# A minibinder against a loop-rich surface of enoyl-CoA hydratase

The surface of enoyl-CoA hydratase covered by this minibinder combined a largely hydrophobic patch of helix and loop residues, rich in phenylalanine, with an exposed stretch of backbone where a strand ran into a loop.

Target sequence: MTSLAELQSKVGETLGTSEWIEIGQDRINTFADVTEDHQFIHLDAEAAAKTPFGGTIAHGFLTLSLMSKMSEDAMPVLDGIAMAVNYGSDKVRFIHPVPSGSRIRGHFKLLNVDVKNPKQILIKAEGTVEIENIEKPAMIVEMLTMQFLK

Starting binder, 94 residues: GARTSLEQVKEMLQYLVNNRDFDFVDDEFVRKVAEWGIDMMEEVREYVRKNGGSPDSEKKVEQVLKLLERMKDNPEDYEELLQKIIELLEELLQ

The two are predicted to dock like this:
């Protein structure tokens, strides 16, 4: 937990890094079913191995859907928090596919703190999703989170 | 089989159309997809030849191969080539 003044002083800084999350084939299969995206490059290991991907890959939106979890792990919460909601994003850029079995984690840089009123603080952070052992990130997102204070 | 190969080539090319703005979709990646697609379509051509495919099907398979070769040699023009290739693949799958 942090004060508003302390958080405001850290605009431009990386505030945290999430734990690693393994993106296994079972998770990808489940995501395919719930999103109705069953393209072979996500599901057919033998066929996908022959493509330039070299194996199955996660859906880009699977990585995006995990941003809330990674942000929760990495970002501080304001003193007196009552609730936080995903307000949206200003930018999403998919950069590198996530191979099945990879681990990912998010690095979060504070971009802005917008005090709408004393109880509503809009926080903008740049999340960069690292893929273990791959130099390029999976994605970069400018996330907007509204924190409501008691 | 040949139908599965046609479907997979179509799906990969559709993936490129849908994700053309991804940073990793560069000339090198497009070239590799074209090379993979050529390999897949050569298997289709052999199947069609061995199993008495129609002359119309053989011509369309040859057209797809020629367009994939053009995509390999000119990856910067891939978006226009992809649309033509996908249309031919859809006709082959009917």
């Amino acid at each position: 937990m942090t004060s508003l003044a302390e958080l405001q002083s850290k605009v431009g800084e990386t505030l945290g890094t999430s734990e690693w999350i393994e993106i296994g084939q079972d998770r990808i299969n489940t995501f395919a079913d719930v999103t109705e995206d069953h393209q072979f490059i996500h599901l057919d290991a033998e066929a996908a191995a022959k493509t330039p991907f070299g194996g199955t890959i996660a859906h880009g939106f699977l990585t995006l859907s995990l941003m809330s979890k990674m942000s929760e792990d990495a970002m501080p919460v304001l003193d007196g928090i009552a609730m936080a909601v995903n307000y949206g994003s200003d930018k999403v850029r998919f950069i590198h596919p996530v191979p099945s079995g990879s681990r990912i984690r998010g690095h979060f840089k504070l971009l802005n703190v917008d005090v709408k009123n004393p109880k509503q603080i809009l926080i903008k952070a740049e999340g960069t999703v690292e893929i273990e052992n791959i130099e390029k990130p999976a994605m970069i997102v400018e996330m907007l989170t509204m924190q409501f204070l008691k | 089989g040949a139908r599965t190969s046609l479907e997979q080539v179509k799906e990969m090319l559709q993936y490129l159309v849908n994700n053309r703005d991804f940073d990793f979709v560069d000339d090198e990646f497009v070239r590799k997809v074209a090379e993979w697609g050529i390999d897949m379509m050569e298997e289709v051509r052999e199947y069609v030849r061995k199993n008495g495919g129609s002359p119309d099907s053989e011509k369309k398979v040859e057209q797809v191969l020629k367009l994939l070769e053009r995509m390999k040699d000119n990856p910067e023009d891939y978006e226009e080539l992809l649309q033509k290739i996908i249309e031919l693949l859809e006709e082959l799958l009917q």

All structures and binding effects were computed rather than measured, and may be mistaken. Each variant was made from, and compared with, the working design, meaning the best one up to that point.

## The helical face

The first variant combined D to T at position 26, K to E at position 32 and E to Q at position 35. Of the old residues, only K32 in helix 2 had a steady contact, with target P52. Expected binding was about the same. E32 still touched P52, suggesting that this contact did not depend on charge.

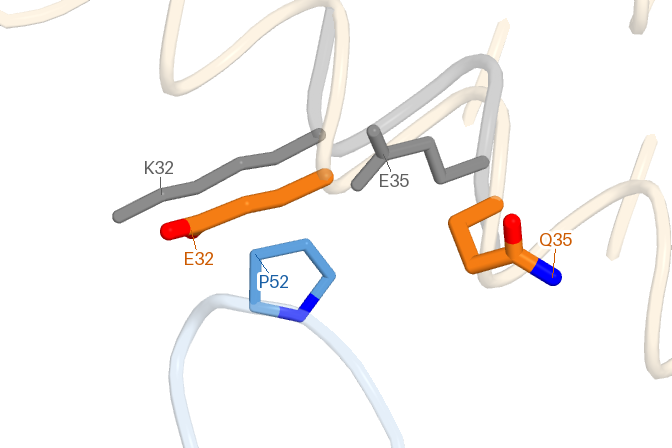
The mutations K to E at position 32 and E to Q at position 35 near target P52, with old side chains gray, new ones orange and target residues blue. Here and below, any dashes link polar atoms that lie close in one sampled model; the description keeps to bonds found in a majority of the models.

In helix 1, E to Q at position 11 altered a residue that lay against target F40 and hydrogen-bonded to its backbone, while its own backbone bonded to target Q39. No real change in strength was predicted. Q11 lost the Q39 bond but kept both F40 interactions, so an amide apparently served about as well as the acid.

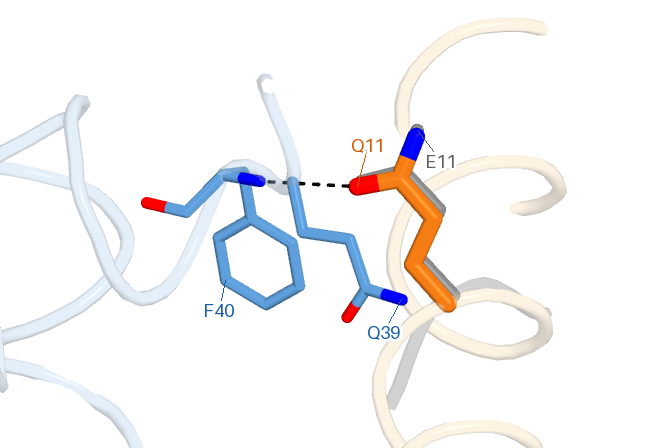
E to Q at position 11, beside target Q39 and F40.

Further along, N to R at position 18 replaced a residue with no steady target contact. This was expected to be an equivalent binder. The arginine only grazed target Q39, probably too lightly to matter, although binder Y15 also gained contact with Q39.

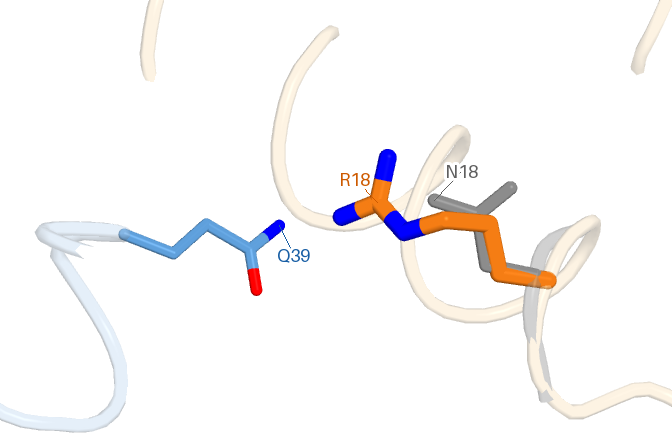
N to R at position 18, near target Q39.

## The binder loop and the helices around it

The loop mutation F to L at position 22 changed a side chain that rested on target F94. Predicted binding held level. Leucine also reached F94, suggesting that the ring was dispensable; elsewhere, binder M12 lost contact with target F40.

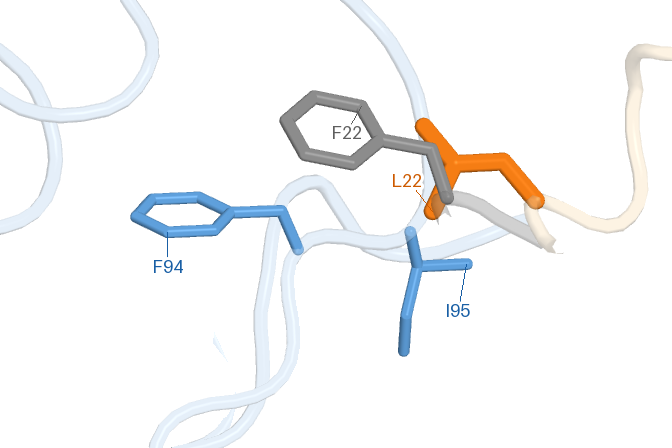
F to L at position 22, with target F94 and I95.

Next came D to S at position 23, where aspartate touched target I95 and shared a backbone hydrogen bond with target F94. The variant was expected to be neither stronger nor weaker. Serine lacked that bond and merely brushed target I95 and K136, so the original contacts may have contributed little.

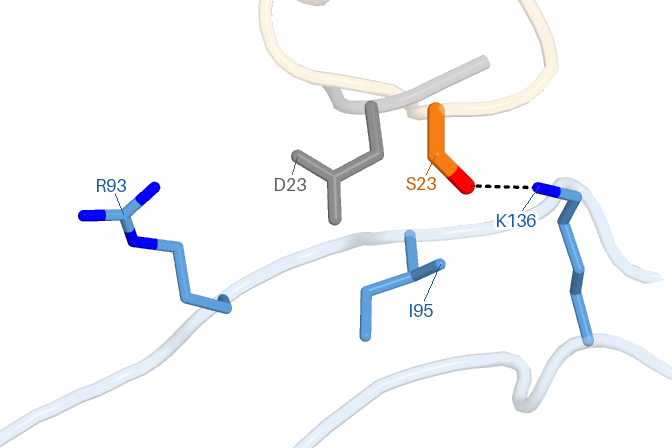
D to S at position 23, with target R93, I95 and K136.

In helix 3, L to I at position 65 exchanged a residue away from the interface. Computed binding was essentially unchanged. Isoleucine likewise had no target partner, which probably explained the result, though binder F24 picked up target H96.

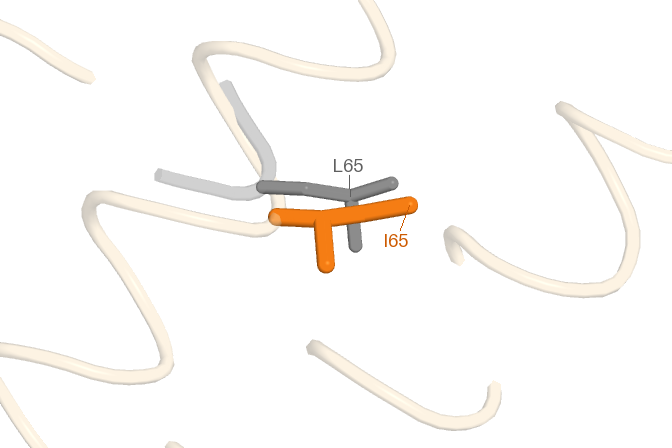
L to I at position 65, with no target residue near enough to draw.

Back in the loop, F to V at position 24 replaced a residue that lay against target F53 and P97 and made a backbone hydrogen bond with target I95. The result was expected to be a weaker binder. Valine kept only P97, and binder Y15 lost target I41. The short, branched side chain probably could not span the two target loops as the ring had.

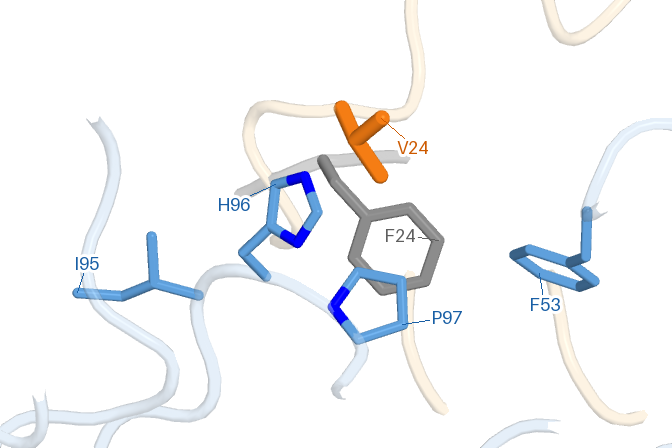
F to V at position 24, among target F53, I95, H96 and P97.

The mutation E to L at position 11 returned to the glutamate that bonded to target Q39 and F40. Expected strength was similar, and the starting sequence remained the working design. Leucine touched both residues and kept the backbone bond to Q39, but the bond to F40 disappeared, as did binder M12's contact there. Nonpolar packing may have offset these losses.

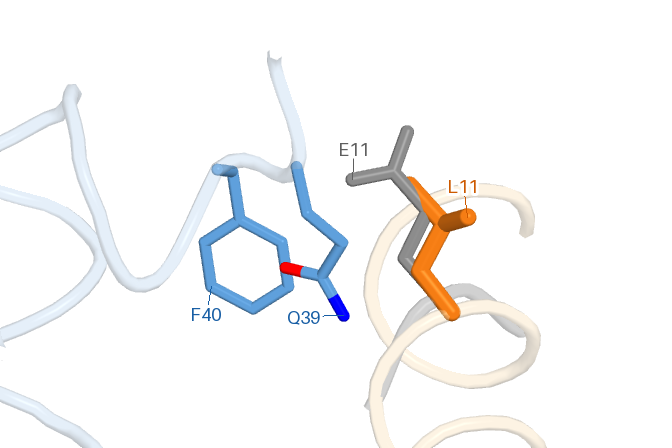
E to L at position 11, against target Q39 and F40.

## The rim and the central hydrophobic patch

One variant joined Q to N at position 8, D to E at position 23 and M to E at position 40. Binder Q8 had touched target F40, D23 had engaged target F94 and I95, and binder M40 had no steady partner. This was expected to be a stronger binder, and all three mutations entered the working design.

N8 stayed on target F40, while E23 kept I95 and traded the backbone bond for a salt bridge with target R93. Binder E40 just reached target K50, and binder W36 lost target P52. Placing acids near two basic target residues plausibly helped, but no mutation was tested alone.

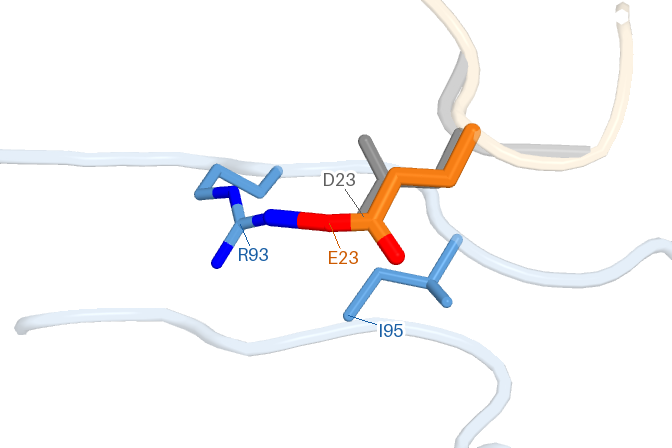
D to E at position 23, with target R93 and I95.

In helix 2, F to Y at position 29 added a hydroxyl to a ring seated on target P52 and F53. Predicted binding weakened. Tyrosine retained both contacts, while binder Y15 shifted from target I41 to I57. The contacts gave no clear explanation, though a hydroxyl may be costly in such nonpolar surroundings.

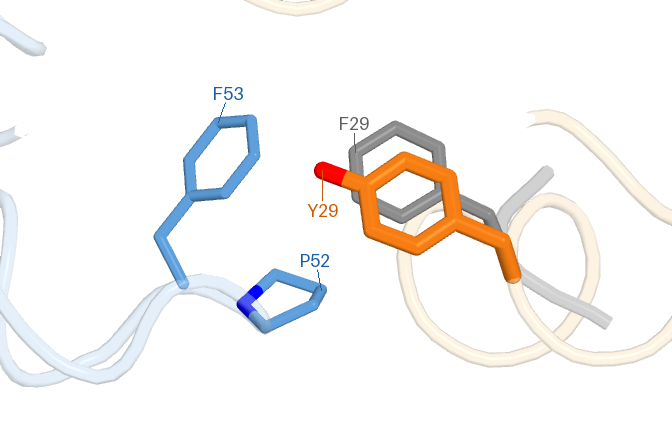
F to Y at position 29, on target P52 and F53.

The mutation F to L at position 22 was then repeated in the new working design, again replacing the ring on target F94. A comparable binder was expected. Leucine preserved that contact, apparently an adequate substitute, although binder E23 lost its packing on target I95 and binder F24 its backbone bond to the same residue.

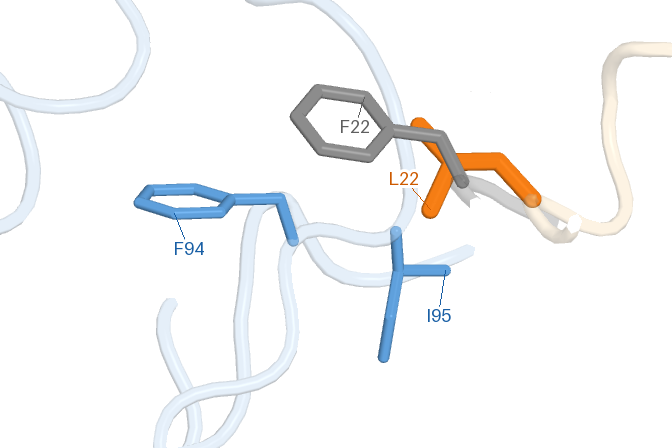
F to L at position 22, beside target F94 and I95.

With E to M at position 11, a flexible nonpolar chain replaced the glutamate that touched and hydrogen-bonded to target Q39 and F40. This variant was expected to bind more weakly. Methionine kept everything except the bond to the F40 backbone, and binder F24 gained packing on target I95. Leucine had lost the same bond without penalty, so side-chain shape or the changed background may have mattered.

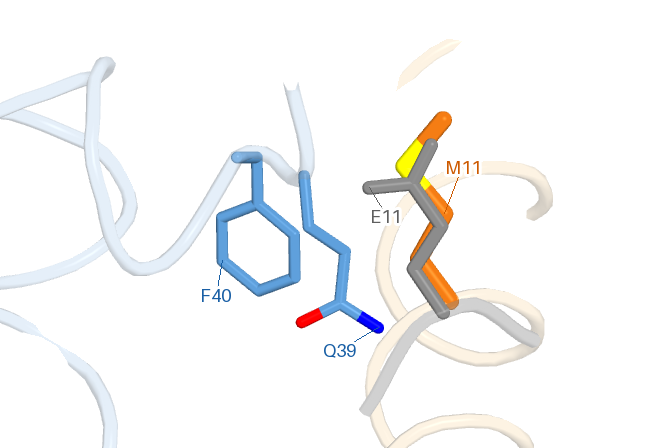
E to M at position 11, beside target Q39 and F40.

## The strand edge and the adjoining helical contacts

The mutation F to N at position 22 put a small amide in place of the ring on target F94. A stronger binder was predicted, and N22 was carried forward. Asparagine hydrogen-bonded to the backbone of target F94 and I95 and lay against I95, while binder F24 gained target H96. These bonds, unavailable to phenylalanine or leucine side chains, seemingly outweighed the loss of binder M12's contact with target F40, Y15's with target I41, and E23's salt bridge to target R93.

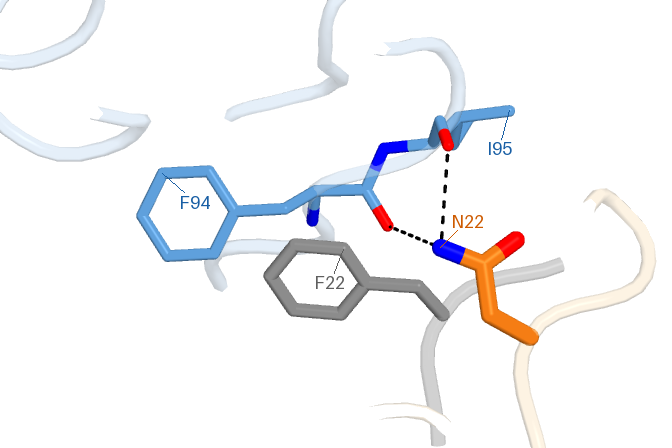
F to N at position 22, alongside target F94 and I95.

Another variant combined N to D at position 22, F to T at position 29 and W to F at position 36. N22 had bonded to the target backbone, F29 had covered target P52 and F53, and W36 had touched target F40, K50 and T51. It was expected to be a far weaker binder. D22 only skimmed F94 and I95, T29 lost F53, and F36 kept the tryptophan's partners. Aspartate's lack of a hydrogen-bond donor and the reduced hydrophobic bulk could each have contributed.

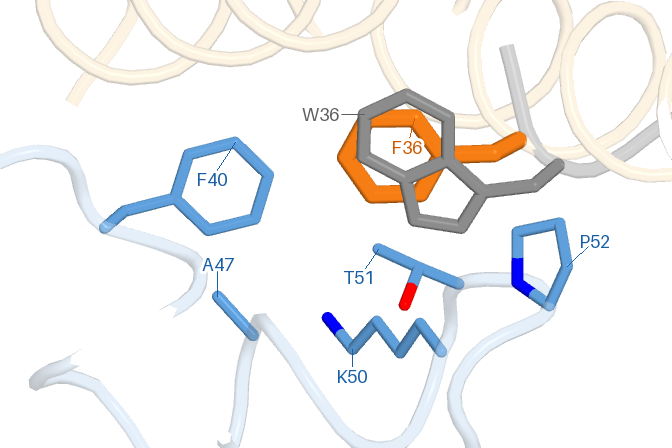
W to F at position 36, with target F40, A47, K50, T51 and P52.

The mutations E to Q at position 11, W to Y at position 36 and S to D at position 57 came together. E11 had engaged target Q39 and F40, W36 had spanned target F40, K50 and T51, and S57 had no steady contact. Expected binding hardly moved, leaving the working design in place. Q11 kept only its packing on F40, Y36 kept K50 and T51, and D57 stayed clear. Binder F24 lost target F53, but new contacts from binder M12 to target F40 and binder E23 to target I95 may have compensated.

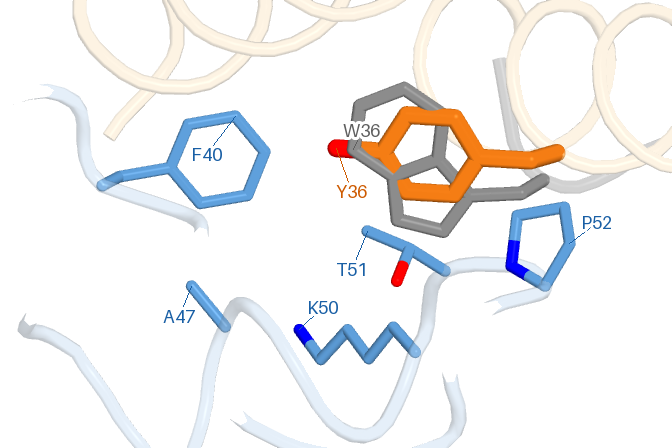
W to Y at position 36, with target F40, A47, K50, T51 and P52.

A further variant carried E to V at position 11, F to M at position 29 and K to F at position 32. The old residues had met, respectively, target Q39 and F40, P52 and F53, and P52 alone. Much weaker binding was predicted. V11 kept its packing but lost the bond to F40, M29 kept both partners, F32 added target T51, and binder M12 regained target F40. These contacts did not explain so large a decline; poorer fit without the ring at position 29 was one possibility.

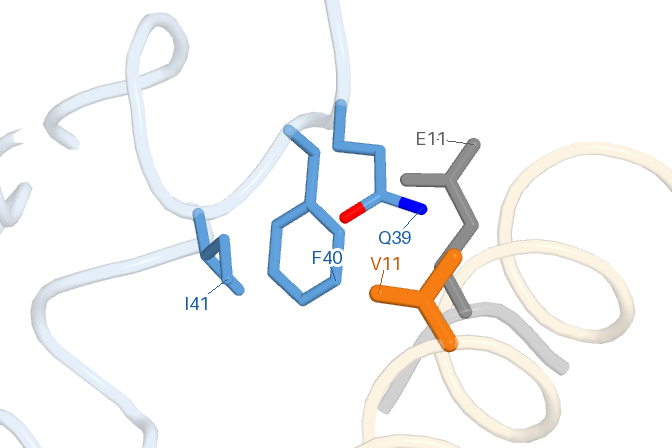
E to V at position 11, with target Q39, F40 and I41.

## The interface as a whole

The best design carried Q to N at position 8, F to N at position 22, D to E at position 23 and M to E at position 40. It was expected to be a far stronger binder than the start, and its interface was modelled with confidence.

Final binder: GARTSLENVKEMLQYLVNNRDNEFVDDEFVRKVAEWGIDEMEEVREYVRKNGGSPDSEKKVEQVLKLLERMKDNPEDYEELLQKIIELLEELLQ

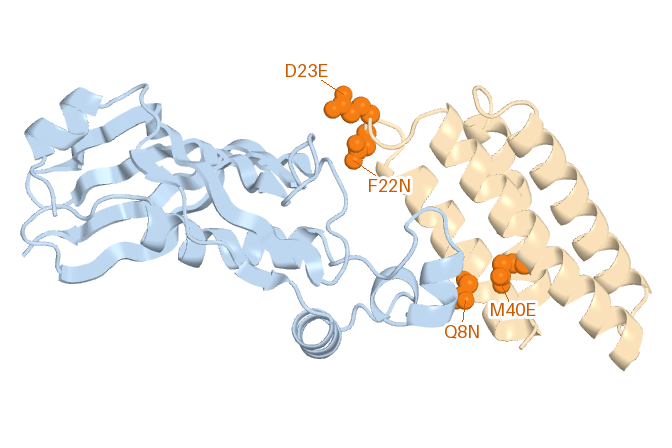
The final complex, with the target pale blue, the binder pale orange and side chains that differ from the start shown as orange spheres.

The predictions favored a hydrophobic face, formed by binder M12, Y15, F24, F29, V33 and W36, over target F40, T51, P52, F53 and P97. Phenylalanine was preferred at positions 24 and 29, and asparagine at position 22, where it could bond to exposed target backbone. N8, E23 and E40 were favored as a group, although the salt bridge from E23 did not persist. Position 11 accepted glutamate, glutamine or, in the starting background, leucine.

The predictions argued against valine at position 24, tyrosine at 29 and methionine at 11, and strongly against both combinations that removed the ring at 29. Overall, they favored keeping aromatic side chains on the target's nonpolar patch and offering a small amide to its strand edge.